Student: The target is a DUF1987 domain-containing protein from Crocinitomix.
Target sequence: MQFEIKPTLKTPHVLLNNEDGLILIAGISIPEDPYTFYTPFNQELESYFNQSPTKTVFEFKLEYFNTSSTLVIRNILKFLAEKTNNSDILVKWYYEEYDEDMKVAGEEFDTLIKPLNISLIAVKEFK
Starting nanobody, numbered straight along the chain: EVQLVESGGGVVQPGGSLRLSCVASRIISSFIVMAWYRQTPGNQRDWLATITSRGVTFYADSVKGRFTVSRDNAKNTVYLQMNSLRPEDTALYYCRDFFGSYWGQGTLVTVSS

Folding the sequences together gives this model.
Amino acid sequence: MQFEIKPTLKTPHVLLNNEDGLILIAGISIPEDPYTFYTPFNQELESYFNQSPTKTVFEFKLEYFNTSSTLVIRNILKFLAEKTNNSDILVKWYYEEYDEDMKVAGEEFDTLIKPLNISLIAVKEFK
Amino acid sequence: EVQLVESGGGVVQPGGSLRLSCVASRIISSFIVMAWYRQTPGNQRDWLATITSRGVTFYADSVKGRFTVSRDNAKNTVYLQMNSLRPEDTALYYCRDFFGSYWGQGTLVTVSS
Repeated sequence: MQFEIKPTLKTPHVLLNNEDGLILIAGISIPEDPYTFYTPFNQELESYFNQSPTKTVFEFKLEYFNTSSTLVIRNILKFLAEKTNNSDILVKWYYEEYDEDMKVAGEEFDTLIKPLNISLIAVKEFK
Repeated sequence: EVQLVESGGGVVQPGGSLRLSCVASRIISSFIVMAWYRQTPGNQRDWLATITSRGVTFYADSVKGRFTVSRDNAKNTVYLQMNSLRPEDTALYYCRDFFGSYWGQGTLVTVSS
């Protein structure tokens, strides 16, 4: 089964494929109400981990996110960190090579959210 | 330190109604997204309803049309109005401060003839 929120100019593409253990948040996150926007995904993510998945790859391919989205992203990562005892979780934080702010954001999350391992991955540009 | 206290549980006949309350014992900035869950012995907690700081609500299919979540920010309180109760609604009901990762101790609802 697959959960999806299609992207808009202000909100990211969100995918959760529970059969493959693949999760994606990509694009731009500047919703007016990030708590409302992300609530359906947070519930789906909780349901996914209640099924005791063995392996999960979670990719962040964010071109930009505003300050209000930061708290939501942090809590998603904290939730994942709580699940590492029972599941193999790989978080990939992608950033465009020139985007120092996005790189620093990933580094800060990796420092703050243990025991979660966050792999920082530079790319020339997002597709 | 944040504590959440649920109340309003009790014994009710099928078809009856109850209103649950969940009060945060401290003022918290994380009173942003609040949710209700329920649990029967030997099972995981089941999500029922969520309410955001702006009052937008979400419901599990099993309770849509019967349960209503609401909030009173001045009182740091979230409510669950439960109507048309069924025996399968018998459970321990919990509230949750989603972003603070806090749970209450629960309030028992028994629906029986």
Structures and outcomes alike are computed, not measured: each effect here comes from comparing how a structure prediction model scores the interfaces. The first variant is Phe31Met/Arg54Ser, in CDR1 and CDR2. How does it fare?

Tutor: It ranks higher than the starting design, so both mutations are carried forward. Arg54 hydrogen-bonds to the backbone of the target's Glu32 and lies against Asp33. Ser54 instead hydrogen-bonds to Asp33 and Thr36. A short polar side chain probably suits this polar patch, but residue 31 has no steady target contact before or after, and the two changes were not separated.

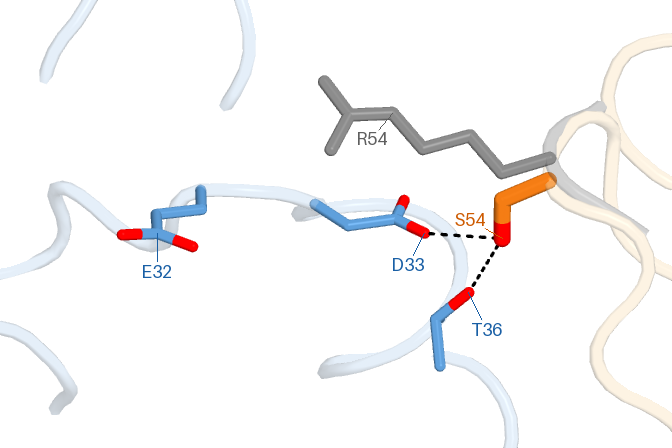
Arg54Ser with the target's Glu32, Asp33 and Thr36; the old side chain is gray, the new one orange and the target's residues blue. Dashes in these pictures mark polar contacts in a single prediction; only those that persist from model to model count as bonds in the text.

Student: Next is Thr52Phe/Ser54Asp, both in CDR2. What happens to the working design's hydrogen bonds there?

Tutor: They are lost, and the variant ranks far lower. In the working design, Thr52 bonds to Thr36, and Ser54 to Asp33 and Thr36. The variant is modelled in a different pose, with Phe52 against Leu71, Arg74 and Leu112, and Asp54 touching Leu71 and forming a salt bridge with Arg74. One plausible reason is that a negative Asp54 would be repelled by the target's Asp33 in the old position. The working design stays as it was.

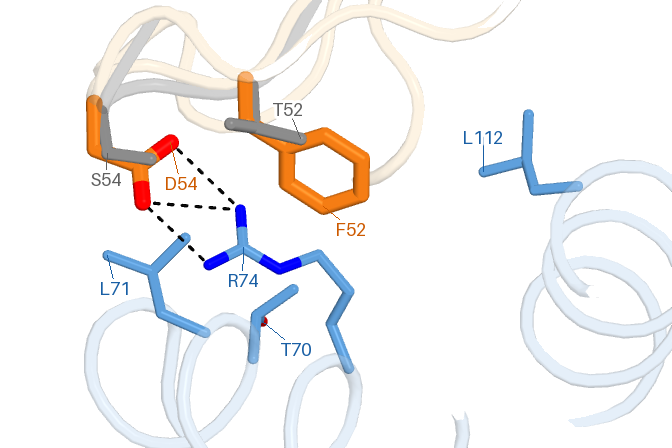
Thr52Phe and Ser54Asp near the target's Thr70, Leu71, Arg74 and Leu112, with the old binder laid onto the new pose.

Student: What about Ile32Leu/Ser53Thr/Arg96His, one mutation in each CDR?

Tutor: That is a much poorer predicted binder, and it is dropped. Ile32 rests on the target's Tyr35, Ser53 only grazes the same residue, and Arg96 forms a salt bridge with Glu46. The variant's own placement is too uncertain for its contacts to be read. Histidine carries less positive charge than arginine, so a weaker pairing with Glu46 may contribute, though any of the three could matter.

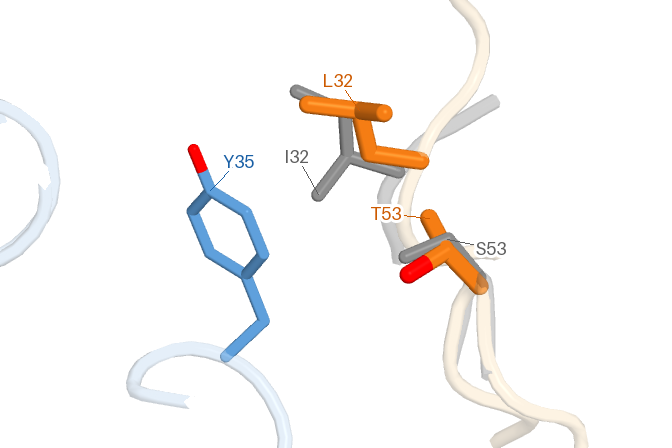
Ile32Leu and Ser53Thr beside the target's Tyr35, with the variant laid onto the earlier design's pose.

Student: Now Val33Lys/Phe58Ile/Phe98Pro, again spread over the three CDRs. Does the interface hold?

Tutor: Not dependably: the variant ranks far lower and no trustworthy pose emerges. In the working design Val33 lightly touches Tyr35 and Thr39, Phe58 packs against Thr39 and Pro40, and Phe98 covers Asn42 and Asn75. Two aromatic rings vanish at once here, which probably costs contact surface, but the added lysine cannot be ruled out as the cause.

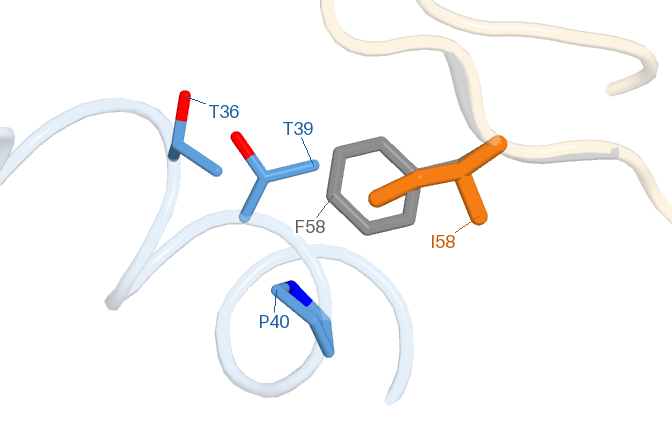
Phe58Ile near the target's Thr36, Thr39 and Pro40, with the variant laid onto the earlier design's pose.

Student: Back in CDR2, Ser54Glu/Val56Ile lengthens two side chains. What is the effect?

Tutor: A far poorer predicted binder, so the working design keeps Ser54 and Val56. Ser54 hydrogen-bonds to Asp33 and Thr36, while Val56 sits against Thr36. No reliable contacts can be read for their replacements. As with Asp54, a negative Glu54 would face the target's negative Asp33, a likely handicap, although Val56Ile was changed alongside it.

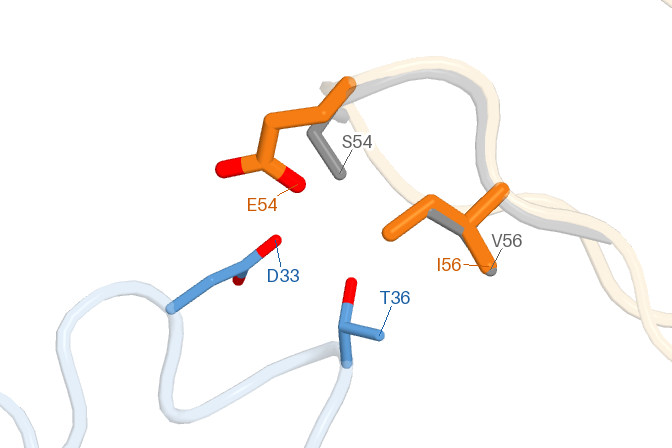
Ser54Glu and Val56Ile by the target's Asp33 and Thr36, with the variant laid onto the earlier design's pose.

Student: Phe58Tyr/Phe98Trp swaps aromatics for aromatics in CDR2 and CDR3. Where does that land?

Tutor: Far lower, which the contacts don't explain. Tyr58 still packs on Thr39 and Pro40 and adds a hydrogen bond to the backbone of Thr36. Trp98 stays against Asn42 but loses Phe98's contact with Asn75. Elsewhere, Gln44 gains a hydrogen bond to the backbone of Asn50, and Thr50 one to Gln43. More hydrogen bonds on paper evidently need not mean a better rank. Neither mutation is kept.

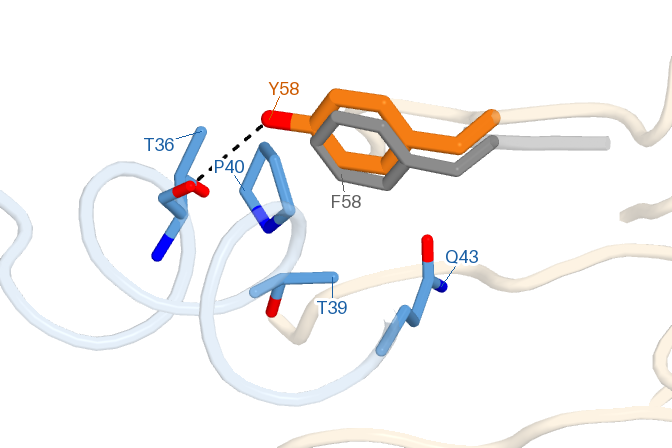
Phe58Tyr with the target's Thr36, Thr39, Pro40 and Gln43.

Student: Then Met31Gly/Phe98Trp/Phe99Tyr, with Trp98 returning beside a new CDR3 neighbor. Does the company change anything?

Tutor: Yes, this variant ranks higher and becomes the working design. Trp98 now packs on Asn42 and Glu46 and hydrogen-bonds to Asn75. Tyr99 keeps all of Phe99's packing, on Tyr35, Leu71, Val72 and Asn75, and adds a hydrogen bond to Asn42. Aromatic side chains that can also hydrogen-bond seem well matched to a surface mixing greasy residues with asparagines. Residue 31 still has no steady contact, and the three effects remain unseparated.

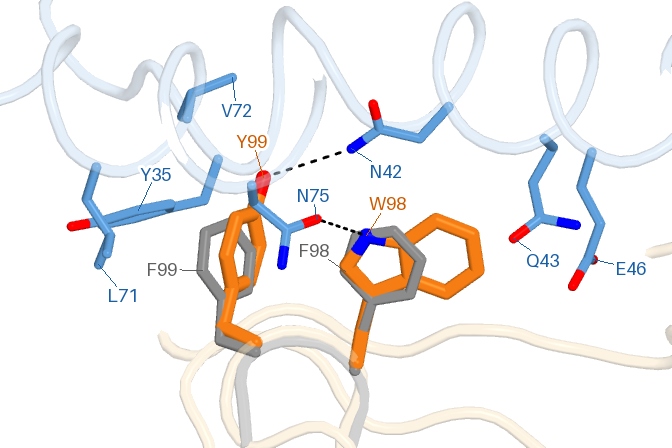
Phe98Trp and Phe99Tyr among the target's Tyr35, Asn42, Gln43, Glu46, Leu71, Val72 and Asn75.

Student: From that new working design, how does Ile32Thr/Val56Ile/Arg96Ser do?

Tutor: It ranks far lower, with no dependable pose to inspect. What it puts at risk is Ile32's packing on Tyr35, Val56's on Thr36, and the salt bridge from Arg96 to Glu46. Serine is uncharged and cannot make that salt bridge, a probable loss, but three mutations together don't reveal which one weighs most.

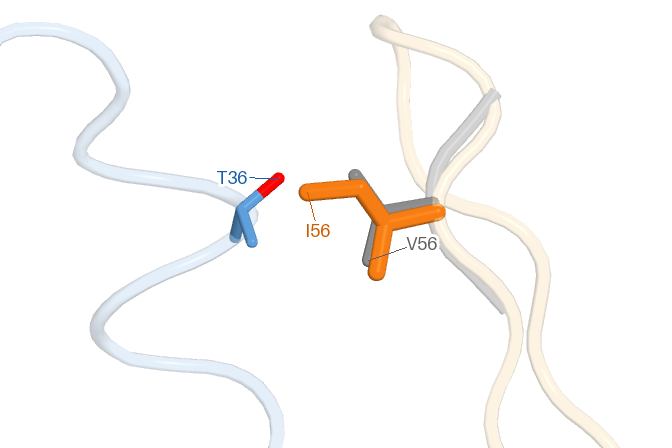
Val56Ile by the target's Thr36, with the variant laid onto the earlier design's pose.

Student: Ile32Met/Arg96Lys/Tyr99Trp keeps the greasy character at 32, the positive charge at 96 and an aromatic ring at 99. Is similar good enough?

Tutor: Not in this combination, which is a much poorer predicted binder. Its pose is unreliable, so the fate of Ile32's contact with Tyr35, the Arg96 salt bridge to Glu46 and Tyr99's bond to Asn42 is unknown. Tryptophan is bulkier than tyrosine and lacks its hydroxyl, which may be a poor exchange at 99. The working design is unchanged.

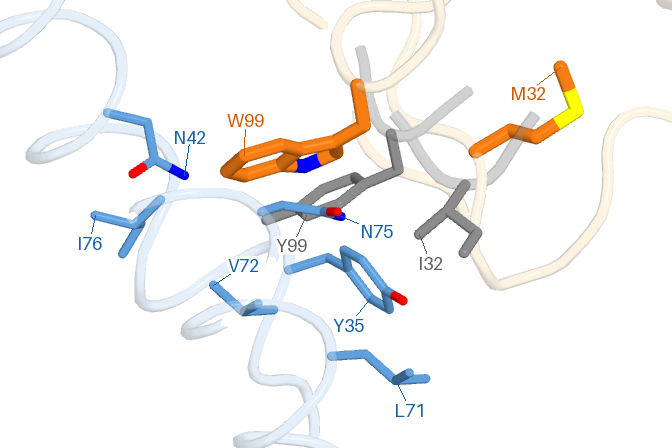
Tyr99Trp and Ile32Met near the target's Tyr35, Asn42, Leu71, Val72, Asn75 and Ile76.

Student: What if both CDR3 aromatics change, as in Trp98Arg/Tyr99Val?

Tutor: The variant ranks far lower and is set aside. Between them, Trp98 and Tyr99 touch Tyr35, Asn42, Glu46, Leu71, Val72 and Asn75, with hydrogen bonds to both asparagines. The model gives no trustworthy replacement contacts. Losing two aromatic rings side by side is the likeliest problem, even though Arg98 would bring a positive charge near Glu46.

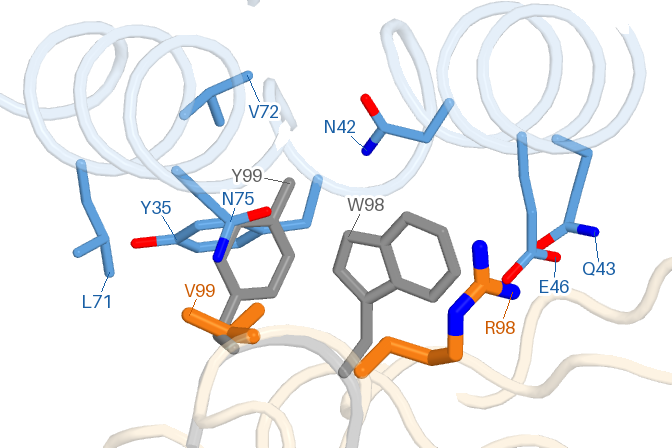
Trp98Arg and Tyr99Val around the target's Tyr35, Asn42, Gln43, Glu46, Leu71, Val72 and Asn75, with the variant laid onto the earlier design's pose.

Student: Ile32Arg/Thr50Asp/Arg96Gly takes a positive charge out of CDR3 and puts one into CDR1, with a negative one in CDR2. Does the binder find new partners?

Tutor: It does, in a different pose, but it ranks lower, by a smaller margin than the variants just before it. Arg32 forms a salt bridge with Glu108, and Asp50 reaches Tyr64, Asn66 and Thr67 through packing and hydrogen bonds. Gly96 touches nothing steadily. With no side chain there to pair with Glu46, the original site probably loses an anchor. The mutations are not kept.

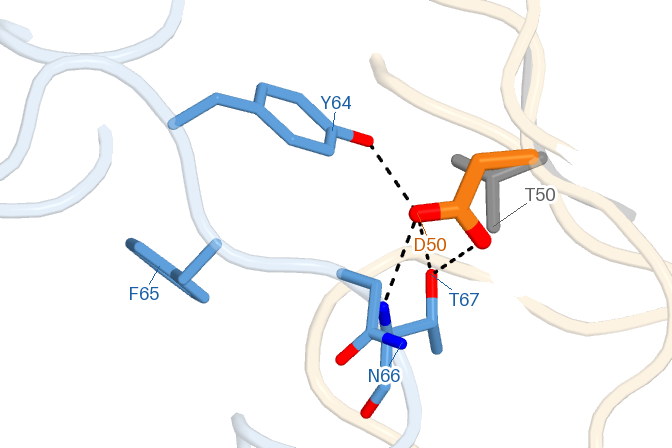
Thr50Asp near the target's Tyr64, Phe65, Asn66 and Thr67, with the old binder laid onto the new pose.

Student: How about Ile32Tyr/Phe58His, which puts rings of a different kind in CDR1 and CDR2?

Tutor: It is a far poorer predicted binder, again without a dependable pose. Ile32 normally covers Tyr35, and Phe58 covers Thr39 and Pro40. Histidine is smaller and more polar than phenylalanine, so it probably packs less well there. Tyr32 may matter too.

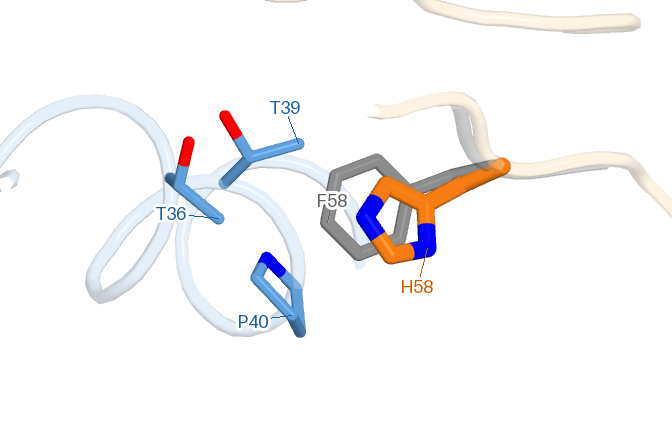
Phe58His by the target's Thr36, Thr39 and Pro40, with the variant laid onto the earlier design's pose.

Student: And Val33Gly/Thr52Glu, removing one side chain and enlarging another?

Tutor: Much lower in rank, so Val33 and Thr52 stay. Val33 makes only light contact with Tyr35 and Thr39, whereas Thr52 both packs on and hydrogen-bonds to Thr36. The variant's contacts can't be trusted. A larger, negatively charged Glu52 may be unwelcome where a small neutral residue fits.

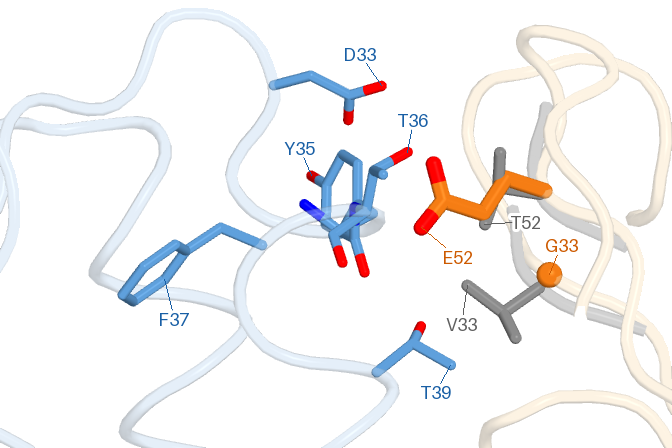
Thr52Glu and Val33Gly near the target's Asp33, Tyr35, Thr36, Phe37 and Thr39, with the variant laid onto the earlier design's pose.

Student: Ser54Asn/Phe58Tyr keeps residue 54 polar and neutral. Does that preserve the CDR2 contacts?

Tutor: There is no sign that it does: the variant ranks far lower and its pose is unclear. At stake are Ser54's hydrogen bonds to Asp33 and Thr36 and Phe58's packing on Thr39 and Pro40. Asparagine is larger than serine, which might crowd the spot, but Phe58Tyr has now appeared in two poor variants, so the blame stays open.

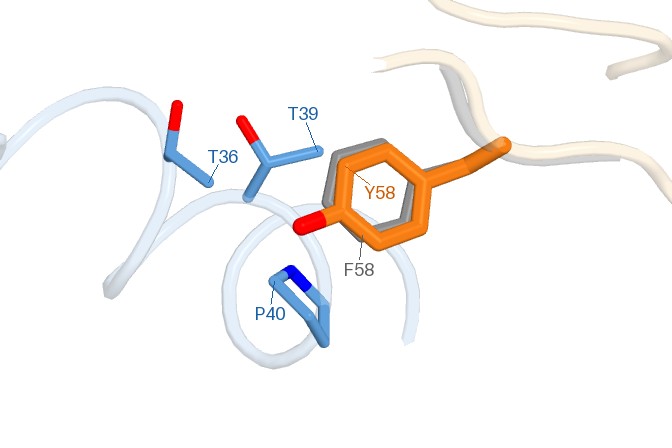
Phe58Tyr beside the target's Thr36, Thr39 and Pro40, with the variant laid onto the earlier design's pose.

Student: Ser54Arg/Phe58Tyr/Tyr99Trp restores the original Arg54. Where does this one rank?

Tutor: Far below the working design. The pose is too uncertain to show what replaces Ser54's hydrogen bonds, Phe58's packing or Tyr99's contacts, so the structures offer no explanation. Tyr58 and Trp99 have each been in poor variants before, yet never alone.

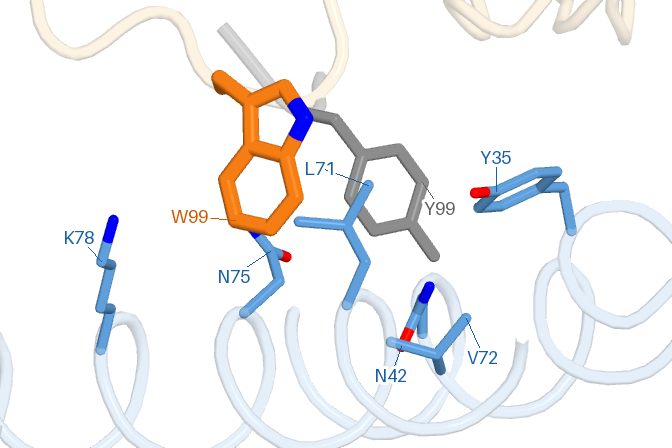
Tyr99Trp near the target's Tyr35, Asn42, Leu71, Val72, Asn75 and Lys78, with the variant laid onto the earlier design's pose.

Student: Ser54Ile/Trp98Ile places a greasy, branched residue in both CDR2 and CDR3. What changes?

Tutor: The variant becomes a far poorer predicted binder, and this time the contacts are readable. Ile54 lies against Asp33 but makes none of Ser54's hydrogen bonds. Ile98 just grazes Asn75, where Trp98 packs on Asn42 and Glu46 and bonds to Asn75. Isoleucine's side chain cannot hydrogen-bond, which likely hurts at both positions.

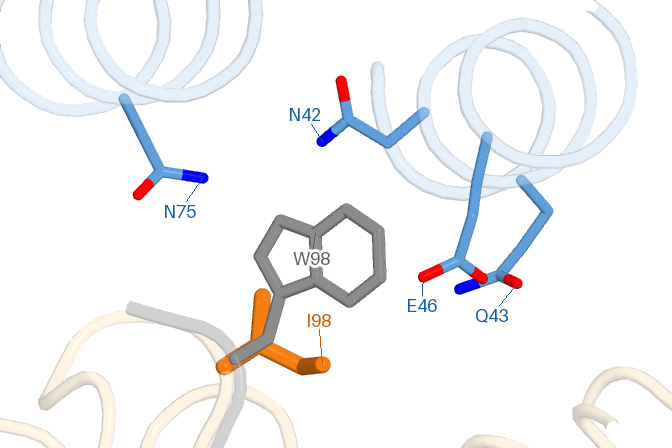
Trp98Ile with the target's Asn42, Gln43, Glu46 and Asn75.

Student: Gly31Met/Ser101Asn brings back Met31 and alters the end of CDR3. Any effect?

Tutor: A favorable one: it ranks higher and is now the working design. Ser101 has no steady target contact, while Asn101 hydrogen-bonds to Glu82. Asparagine's longer polar side chain probably helps it reach. Met31, like Gly31, touches nothing steadily, so its share is unknown.

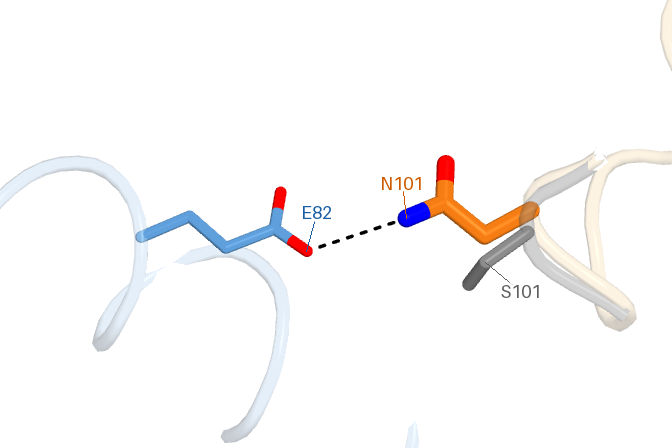
Ser101Asn beside the target's Glu82.

Student: With Asn101 in place, what does Trp98Thr/Tyr99Ile do?

Tutor: It sends the rank far down. Thr98 has no steady contact, and Ile99 keeps only Tyr35, losing Leu71, Val72, Asn75 and the hydrogen bond to Asn42. Val33 packs more firmly on Tyr35, evidently too little to compensate. The smaller, non-aromatic side chains probably cannot cover the same surface.

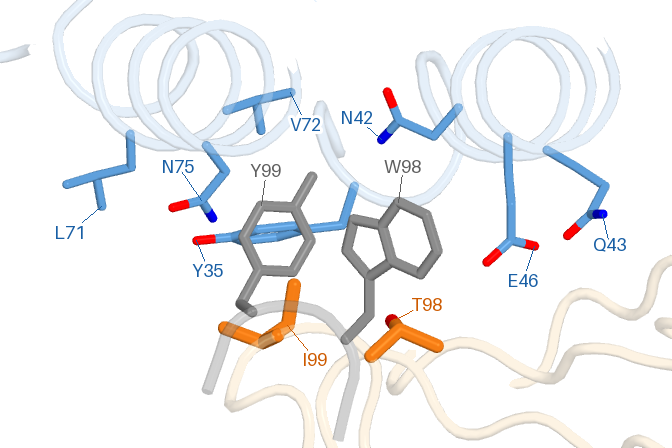
Tyr99Ile and Trp98Thr among the target's Tyr35, Asn42, Gln43, Glu46, Leu71, Val72 and Asn75.

Student: And Val33Phe/Ser53Gly/Tyr99Asn, one mutation per CDR?

Tutor: Also a far poorer predicted binder, with no reliable pose. Val33 and Ser53 contact the target only lightly, but Tyr99 is central, meeting Tyr35, Leu71, Val72 and Asn75 and bonding to Asn42. Asn99 is polar but has no ring to cover the greasy part, a likely loss. A bulky Phe33 could also interfere.

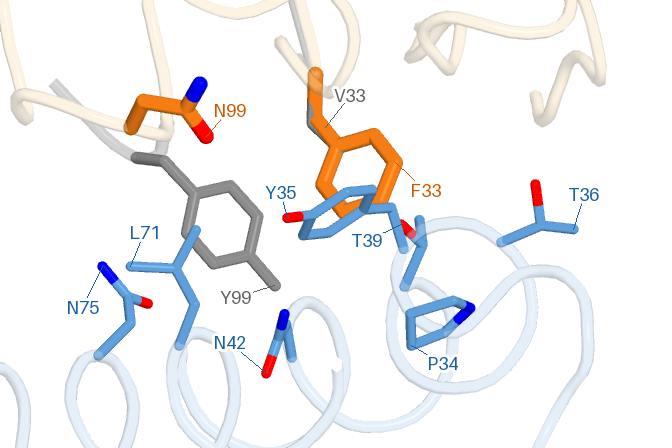
Tyr99Asn and Val33Phe near the target's Pro34, Tyr35, Thr36, Thr39, Asn42, Leu71 and Asn75, with the variant laid onto the earlier design's pose.

Student: So which design ends up best, and how does it differ from the start?

Tutor: The best is the one that gained Asn101. It carries Phe31Met, Arg54Ser, Phe98Trp, Phe99Tyr and Ser101Asn, and ranks far higher than the starting design, with a confidently predicted interface.
Final sequence: EVQLVESGGGVVQPGGSLRLSCVASRIISSMIVMAWYRQTPGNQRDWLATITSSGVTFYADSVKGRFTVSRDNAKNTVYLQMNSLRPEDTALYYCRDWYGNYWGQGTLVTVSS

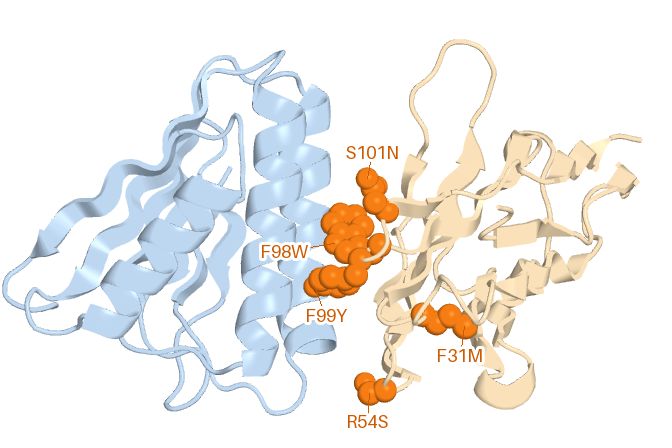
The whole final complex, target pale blue and binder pale orange, with the side chains that differ from the start as orange spheres.

Student: What does this target want from a binder, then?

Tutor: The predictions favor aromatic side chains at the heart of CDR3. Position 99 needs a ring over the target's Tyr35, Leu71 and Val72, with tyrosine also bonding to Asn42; variants with Trp, Val, Ile or Asn there all rank far lower. Position 98 favors tryptophan, across Asn42, Glu46 and Asn75, although it did poorly when paired with Tyr58. Pro, Arg, Ile and Thr at 98 all appear in poor variants.

Around that core, keep Arg96 for its salt bridge with Glu46 and Ile32 for Tyr35. Every change at 96 came with one at 32, so their separate weights are unknown. In CDR2, the predictions favor small, neutral, polar residues at 52 and 54, facing Thr36 and Asp33, and a phenylalanine at 58 against Thr39 and Pro40. Avoid negative charge at 52 and 54. At the edge, Asn101 can reach Glu82, while position 31 looks tolerant, since Phe, Met and Gly all occur in designs that served as the working one.

Every variant joined at least two mutations, so these are patterns rather than isolated effects.